# Variants of a minibinder against a Lachnospiraceae transglutaminase-like domain-containing protein

The target is a transglutaminase-like domain-containing protein from Lachnospiraceae.

Target sequence: MNICFAKNLFAMQQTESSAGQVDVAGQLSSQMCSQYPEFECLGEDVLDALEGGRENGSFIKTDIVFDSQEEAFSFGRYYYRYIYLGKEEVTLYSFDENGKFVIYVSCGNPARAVSEHSQVQDRLSEVVQKCSTLGDREKAEYFYDWVYDNVSYDQTLKNRTIYDAVMNGNAVCWGYVSAYLMLCRNAGLICEPVYAGDHAWNRTWLDGEWRYCDITWDKSLGGTRWKFITQKDMDMDSMHNNL

Starting minibinder, the first reference: GPLETKTLQSFNGSKAAVINVAELILKELRKDYEFPDEGVKKKFLQDGPLYRLIVRVKLRRKKKN

In silico complex, binder last:
Amino acid sequence: MNICFAKNLFAMQQTESSAGQVDVAGQLSSQMCSQYPEFECLGEDVLDALEGGRENGSFIKTDIVFDSQEEAFSFGRYYYRYIYLGKEEVTLYSFDENGKFVIYVSCGNPARAVSEHSQVQDRLSEVVQKCSTLGDREKAEYFYDWVYDNVSYDQTLKNRTIYDAVMNGNAVCWGYVSAYLMLCRNAGLICEPVYAGDHAWNRTWLDGEWRYCDITWDKSLGGTRWKFITQKDMDMDSMHNNL
Amino acid sequence: GPLETKTLQSFNGSKAAVINVAELILKELRKDYEFPDEGVKKKFLQDGPLYRLIVRVKLRRKKKN
């Protein structure tokens, strides 16, 4: 078995154990992640295709094939949210060929994409290692604090990637959200993005319930107003309710 | 040849990227296929930070000389 399968199995077990009684929205999100455990291994295939691609290539065909448009989209969404960590633009597309949907990759600089992905992966691993002996709540708080301390808001509204957040310390909300998400996920915690309007934040499954974090707004306002608040408190929060 | 329907999807955090990839793919298809009038339909969607472009084309393989 490969490393991708082992990581997905651990995440699936956490999701299954926590999803059964708490939140229809959270349950649906966890069910989506648990339905596609093989996507981690397929993501490795996309990275391998990038390594073999042209420096300025545009039509990199992979061996990944789905039976439906919906599966291809689910893979593309999973890849964008949970697998690719670089800043160099990587565009996945699916194209039907004889009733099957083949995954292709478009990337202007595949070598840079692979390098940036590896740099972020290494940095996330370093952070996770520093808290490896802590309990789940303490890990989540460590990751919240790390993102809070190391990322500032990009007032130009251009820096949108986890690379921008992790490597350069400057991003919009998706950079904060994805950095926290991937730290949690790499540490075996159940964490999901949450969004409304043009804004995104996170929730983490801790001690049998969802706890919500908006690190972006907390950092921007200089406080901890949305640091691991309960579902009840989030439901009553007028700023998030008006997005 | 017979008229076929094919679907292309592209996904990225960049709106321009999904549009540009779709245009490149359509250009490649025109090498082997002809497109009747109004044979290309596009639907642009946003799903959180992800942009998705769905292109449905009606096309027919060109005849061999």

All structures and effects on binding described here are computed predictions, not measurements.

## L29W/G48W

The predicted interface of L29W/G48W is far worse than that of the reference. In the reference, the binder's helix residue Leu29 rests on target Phe95, and its loop residue Gly48 grazes target Tyr195. Two bulky indole rings may crowd these sites, but the variant has no reliable modelled placement to confirm this.

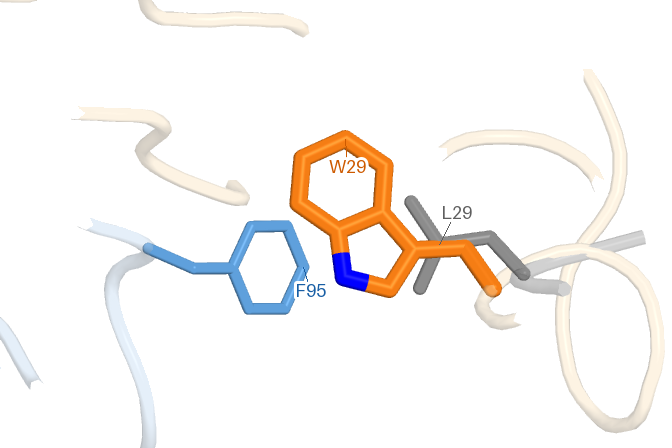
L29W overlaid on the reference pose near target Phe95, with the old side chain gray, the new one orange and the target blue. Only one of the repeated predictions is pictured each time, with dashes for its possible hydrogen bonds; the description keeps to bonds found in a majority of the models.

## G13V/A17K/L29V

G13V/A17K/L29V is predicted to be a much poorer binder. Binder Gly13, in a loop, originally just reaches target Arg160, while Ala17 in the helix brushes target Glu89 and Thr91. Both grow larger as the side chain facing target Phe95 shrinks. No dependable complex emerges, leaving the cause unresolved.

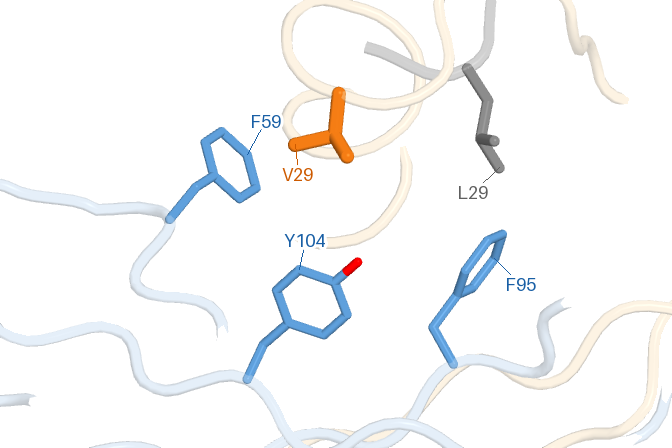
L29V superimposed on the reference pose, with target Phe59, Phe95 and Tyr104.

## L50R/R52K

Introducing L50R/R52K brings a steep decline in predicted binding. On the reference's third strand, Leu50 lies against target Arg77 and Tyr80, and Arg52 against target Phe73. A new positive charge beside target Arg77 could be repelled, although the variant's position is uncertain and neither replacement is tested alone.

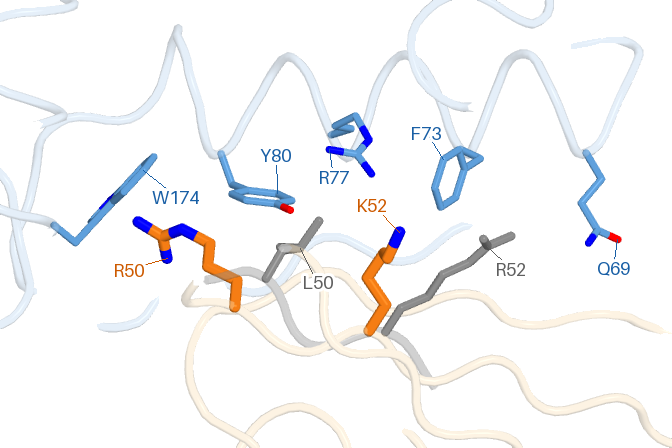
L50R and R52K with target Gln69, Phe73, Arg77, Tyr80 and Trp174.

## F11N/G13L/G48W

The computed effect of F11N/G13L/G48W on binding is strongly unfavorable. Phe11, on the binder's first strand, normally nestles against target Phe73, Gly76 and Leu92 and pairs with the Leu92 backbone. Asparagine gives up that aromatic surface, and replacing both glycines may strain their loops. Any of these could explain why no clear binding mode remains.

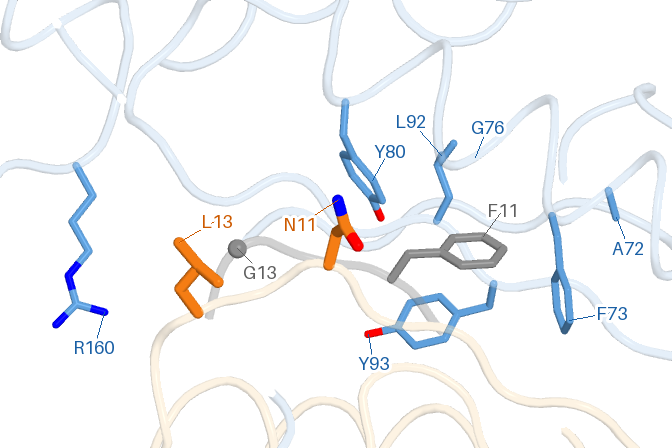
F11N and G13L with target Phe73, Gly76, Tyr80, Leu92 and Arg160.

## S14K/I25F/R52M

After S14K/I25F/R52M, the binder is expected to show a large loss in affinity. In the reference, loop residue Ser14 skims target Glu89, helix residue Ile25 fits against target Phe59, Tyr93 and Phe95, and Arg52 meets target Phe73. Phenylalanine may be too large for the aromatic cluster around position 25, but the new contacts cannot be assigned.

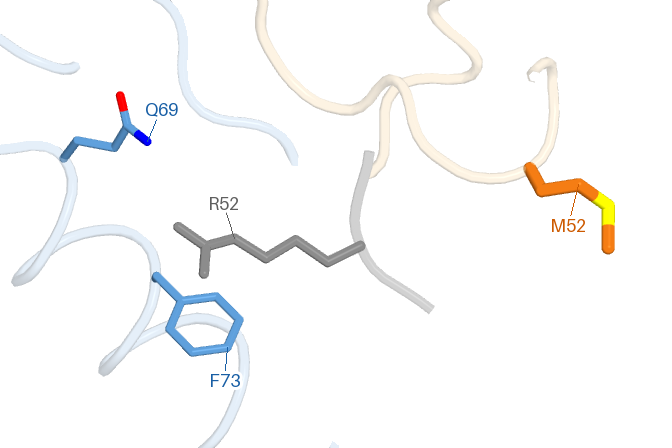
R52M overlaid on the reference pose beside target Gln69 and Phe73.

## P49W

With P49W, the modelled interface is far worse than the reference's. Binder Pro49 sits in a loop against target Tyr80, Trp174 and Tyr195, and this replacement alone leaves the binder without a convincing placement. Proline's compact ring probably both suits the aromatic site and holds the loop in shape.

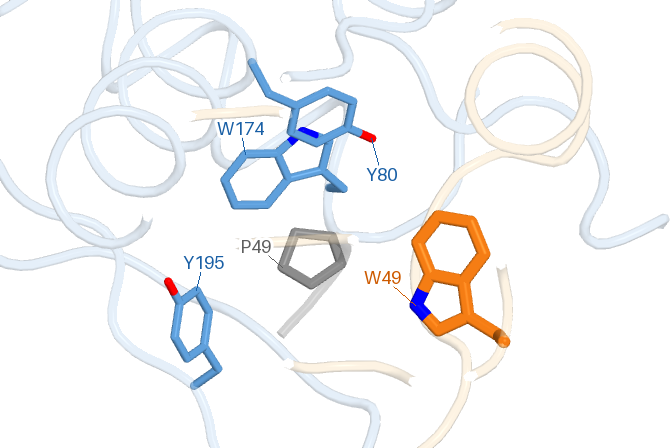
P49W laid over the reference pose among target Tyr80, Trp174 and Tyr195.

## L8Q/F11T

L8Q/F11T is computed to be a far weaker binder. Both replacements put polar groups on the first strand, where Leu8 had covered target Tyr93 and Phe95 and Phe11 had met target Phe73, Gly76 and Leu92. Lost hydrophobic burial is a plausible cause, though the resulting complex is too uncertain to inspect.

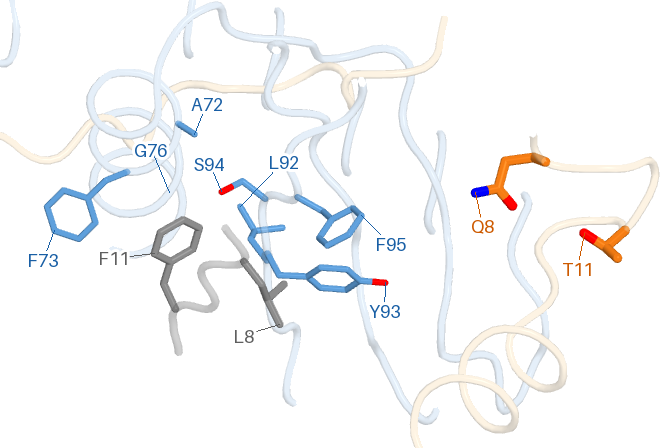
L8Q and F11T on the reference pose, with target Phe73, Gly76, Leu92, Tyr93 and Phe95.

## L8P/D47H

Introducing L8P/D47H produces a sharp drop in predicted binding. Asp47, on the binder's second strand, had formed salt bridges with target Arg77 and Arg81, which histidine cannot reproduce. Proline at position 8 removes a backbone hydrogen-bond donor and may distort the first strand. The variant finds no well-defined position, and either replacement could be responsible.

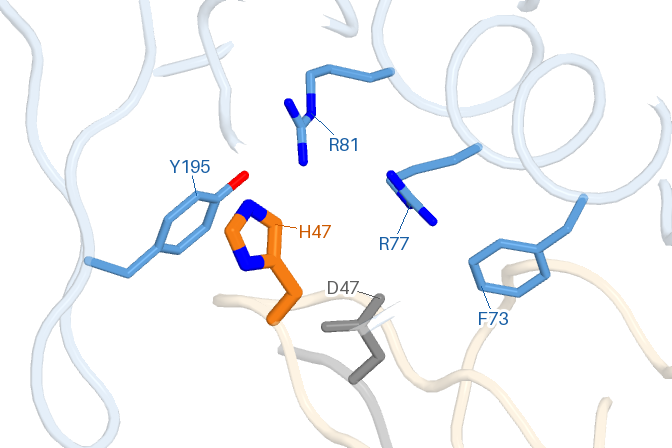
D47H with target Phe73, Arg77, Arg81 and Tyr195.

## L8Y/V21Y/P49I

For L8Y/V21Y/P49I, the predicted effect on binding is unfavorable. Val21 in the reference helix touches target Thr91, Tyr93 and Ser106, where tyrosine may not fit. The variant also enlarges the side chain at position 8, beside target Phe95, and removes the loop proline. Its contacts are undetermined, but P49W suggests that losing the proline contributes.

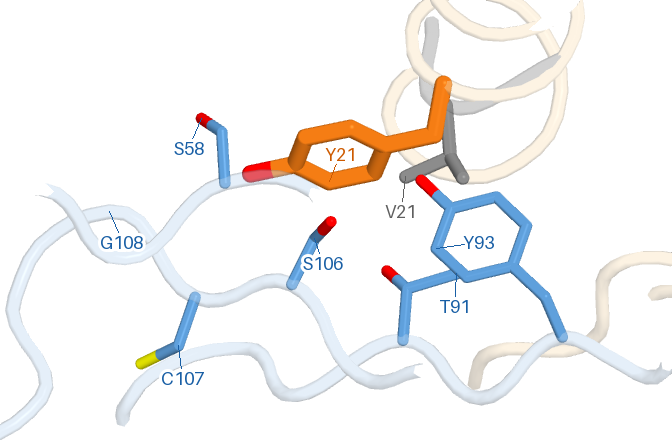
V21Y with target Ser58, Thr91, Tyr93 and Ser106.

## N12H/G48H

After N12H/G48H, expected affinity falls far below that of the reference. Binder Asn12, at the end of the first strand, had hydrogen-bonded to the backbone of target Val90, and binder Gly48 lay near target Tyr195. No trustworthy arrangement results. The loop may need glycine at position 48, though that replacement is not isolated.

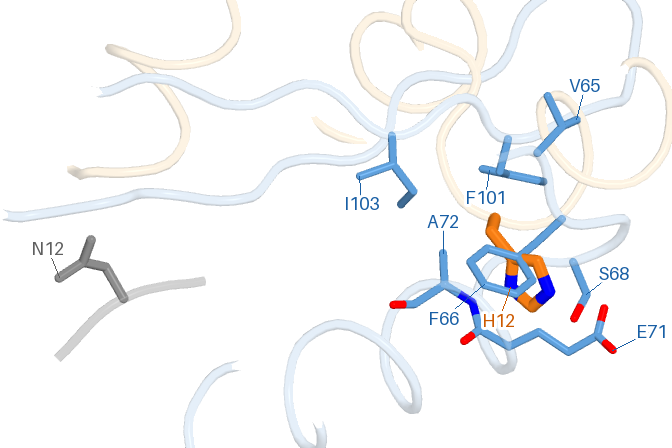
N12H superimposed on the reference pose, with target Val65, Phe66, Glu71, Phe101 and Ile103.

## D47Q/P49L/R52Y

The computed interface of D47Q/P49L/R52Y is much poorer than the reference's. The binder loses the charge that paired with target Arg77 and Arg81, loses the proline in the aromatic site, and gains a ring at the position facing target Phe73. The two losses are plausible causes, but the variant cannot be placed with confidence.

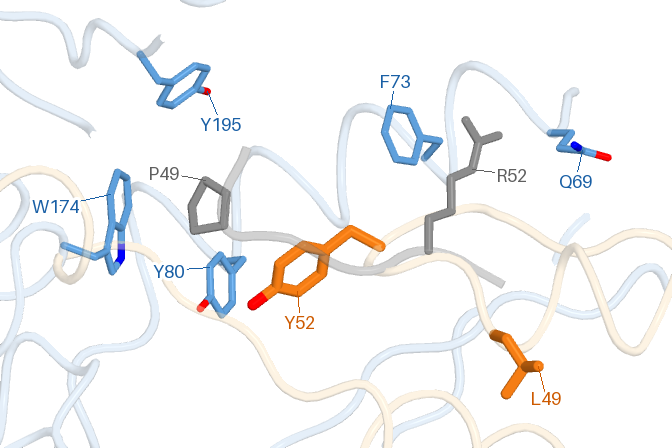
P49L and R52Y overlaid on the reference pose, with target Gln69, Phe73, Tyr80, Trp174 and Tyr195.

## L8Y/N12M/L29Q

L8Y/N12M/L29Q is predicted to be roughly neutral. Binder Tyr8 keeps the contact with target Phe95 but not Tyr93, and binder Gln29 only grazes Phe95. Binder Met12 trades the hydrogen bond to target Val90 for packing along Glu89, Val90 and Thr91. Gains and losses may cancel, or all may be small. The starting design remains the reference.

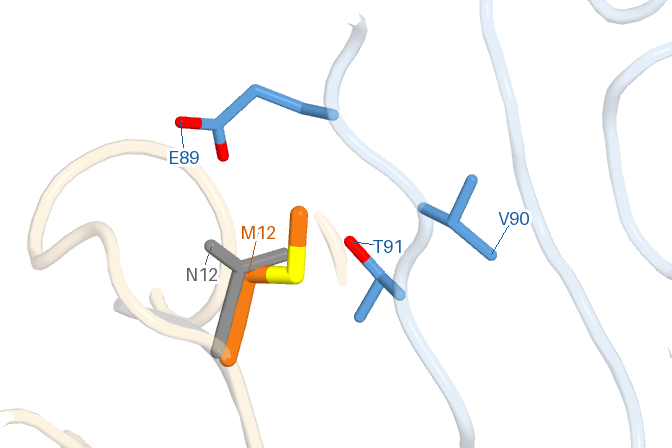
N12M beside target Glu89, Val90 and Thr91.

## K6L/R52I

Introducing K6L/R52I gives a large improvement in predicted binding, and this variant becomes the reference. Position 6, on the first strand, still contacts target Phe95, and position 52 still contacts target Phe73, but both now present uncharged hydrocarbon, which is probably easier to bury against these rings.

The binder also shifts. Its Thr7 reaches target Phe101 and its Leu45 reaches target Phe73, while its Glu28 leaves target Phe59. The gain cannot be divided between the two replacements.

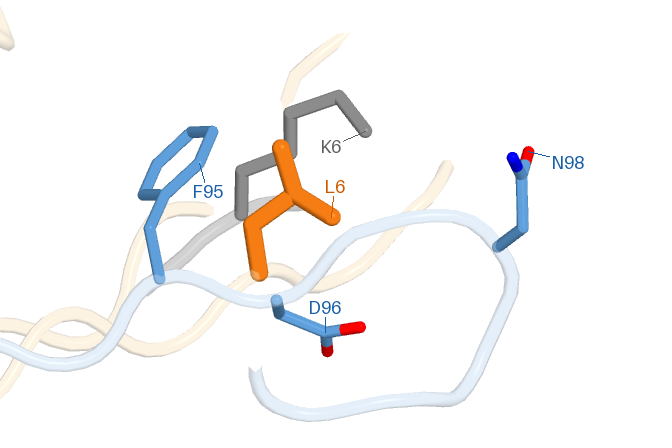
K6L with target Phe95, Asp96 and Asn98.

## G13Y

The computed effect of G13Y on binding is favorable, and the replacement is carried forward. Where glycine hardly reached target Tyr80, binder Tyr13 lies against target Tyr80 and Arg160. Its side chain hydrogen-bonds to the Tyr80 backbone, and its own backbone bonds to Arg160. A ring with a polar tip appears well suited to this mixed surface.

As the binder moves, its Phe11 gains packing and a hydrogen bond with target Tyr80, and its Gln46 pairs backbones with target Gly26. Binder Leu50 loses contact with target Arg77.

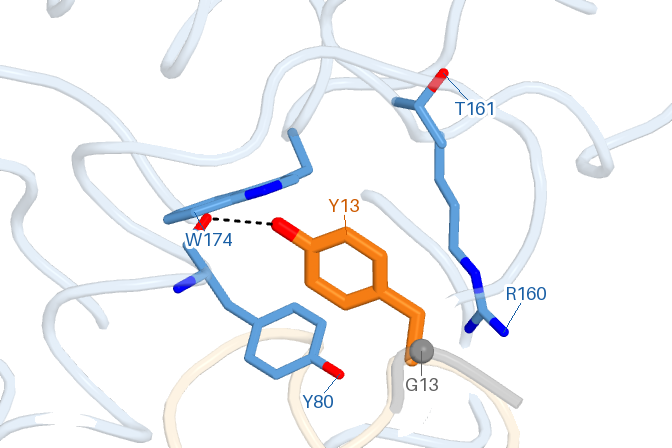
G13Y among target Tyr80, Arg160, Thr161 and Trp174.

## L6K/L8I/S10V

After L6K/L8I/S10V, the binder is expected to gain affinity, making this variant the reference. Leu6 had come to touch the target only lightly, whereas the restored Lys6 rests on target Phe95 and hydrogen-bonds to the backbone of target Asp96. Binder Ile8 retains the Phe95 contact, and Val10 sits against target Tyr93, which serine only brushed. Elsewhere, binder Tyr13 reaches target Trp174, and binder Val21 meets target Ser106.

Isoleucine and valine favor strand conformations and may steady this edge of the interface, although no single replacement can be credited.

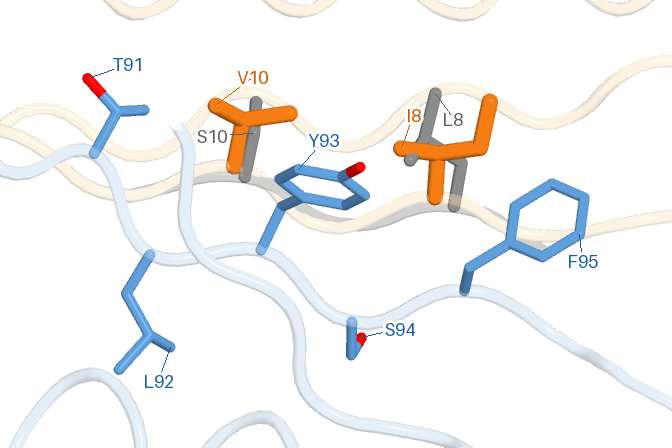
L8I and S10V along target Thr91, Leu92, Tyr93, Ser94 and Phe95.

## F11D/P49I

The predicted interface of F11D/P49I is far worse than that of the reference, which is retained. Aspartate puts a charge where binder Phe11 had been set against target Phe73, Gly76, Tyr80 and Leu92, and isoleucine displaces the proline beside target Trp174 and Tyr195. No credible complex is obtained, consistent with the cost of burying a charge and disturbing the loop.

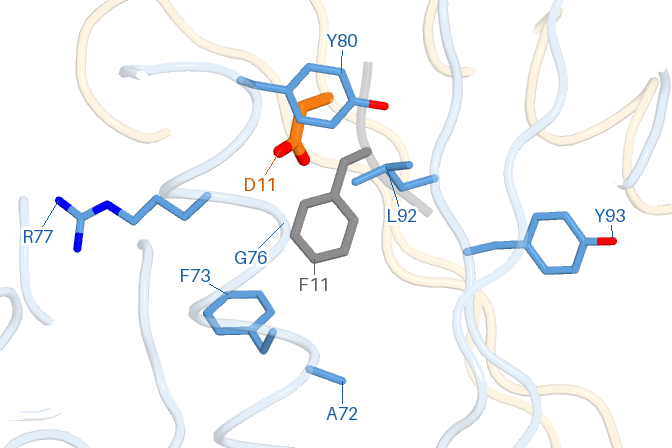
F11D with target Phe73, Gly76, Arg77, Tyr80 and Leu92.

## The best design and what the target favors

The best design carries L8I/S10V/G13Y/R52I relative to the start. It is predicted to bind far better, with a confidently modelled interface.

Final sequence: GPLETKTIQVFNYSKAAVINVAELILKELRKDYEFPDEGVKKKFLQDGPLYILIVRVKLRRKKKN

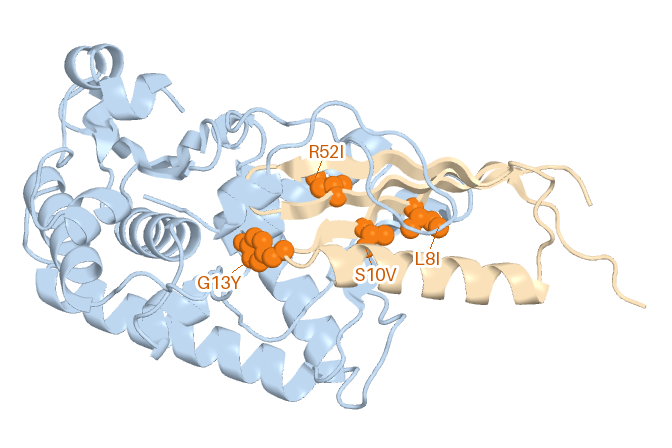
The whole final complex, with the target pale blue, the binder pale orange and the side chains that differ from the start as orange spheres.

The predictions favor a first binder strand whose Thr7, Gln9 and Phe11 pair backbones with target Asp96, Ser94 and Leu92. Around it, aliphatic side chains cover the target's aromatic rings. Binder Ile8, Val10, Val21, Ile25 and Leu29 face the patch of target Phe59, Tyr93 and Phe95, while binder Leu45, Ile52 and Ile54 gather on target Phe73. They also favor phenylalanine at binder position 11, tyrosine at 13, an acidic residue at 47 for target Arg77 and Arg81, proline at 49 and leucine at 50. Only the preferences at 13 and 49 rest on single replacements, and positions 6, 8, 12 and 29 accept some variation.

The clearest change to avoid is putting a bulky residue in place of Pro49. On the weaker evidence of combined replacements, the predictions also disfavor polar or charged residues at binder position 11, proline in the first strand, large side chains at 25 or 48, loss of the negative charge at 47 and a positive charge at 50.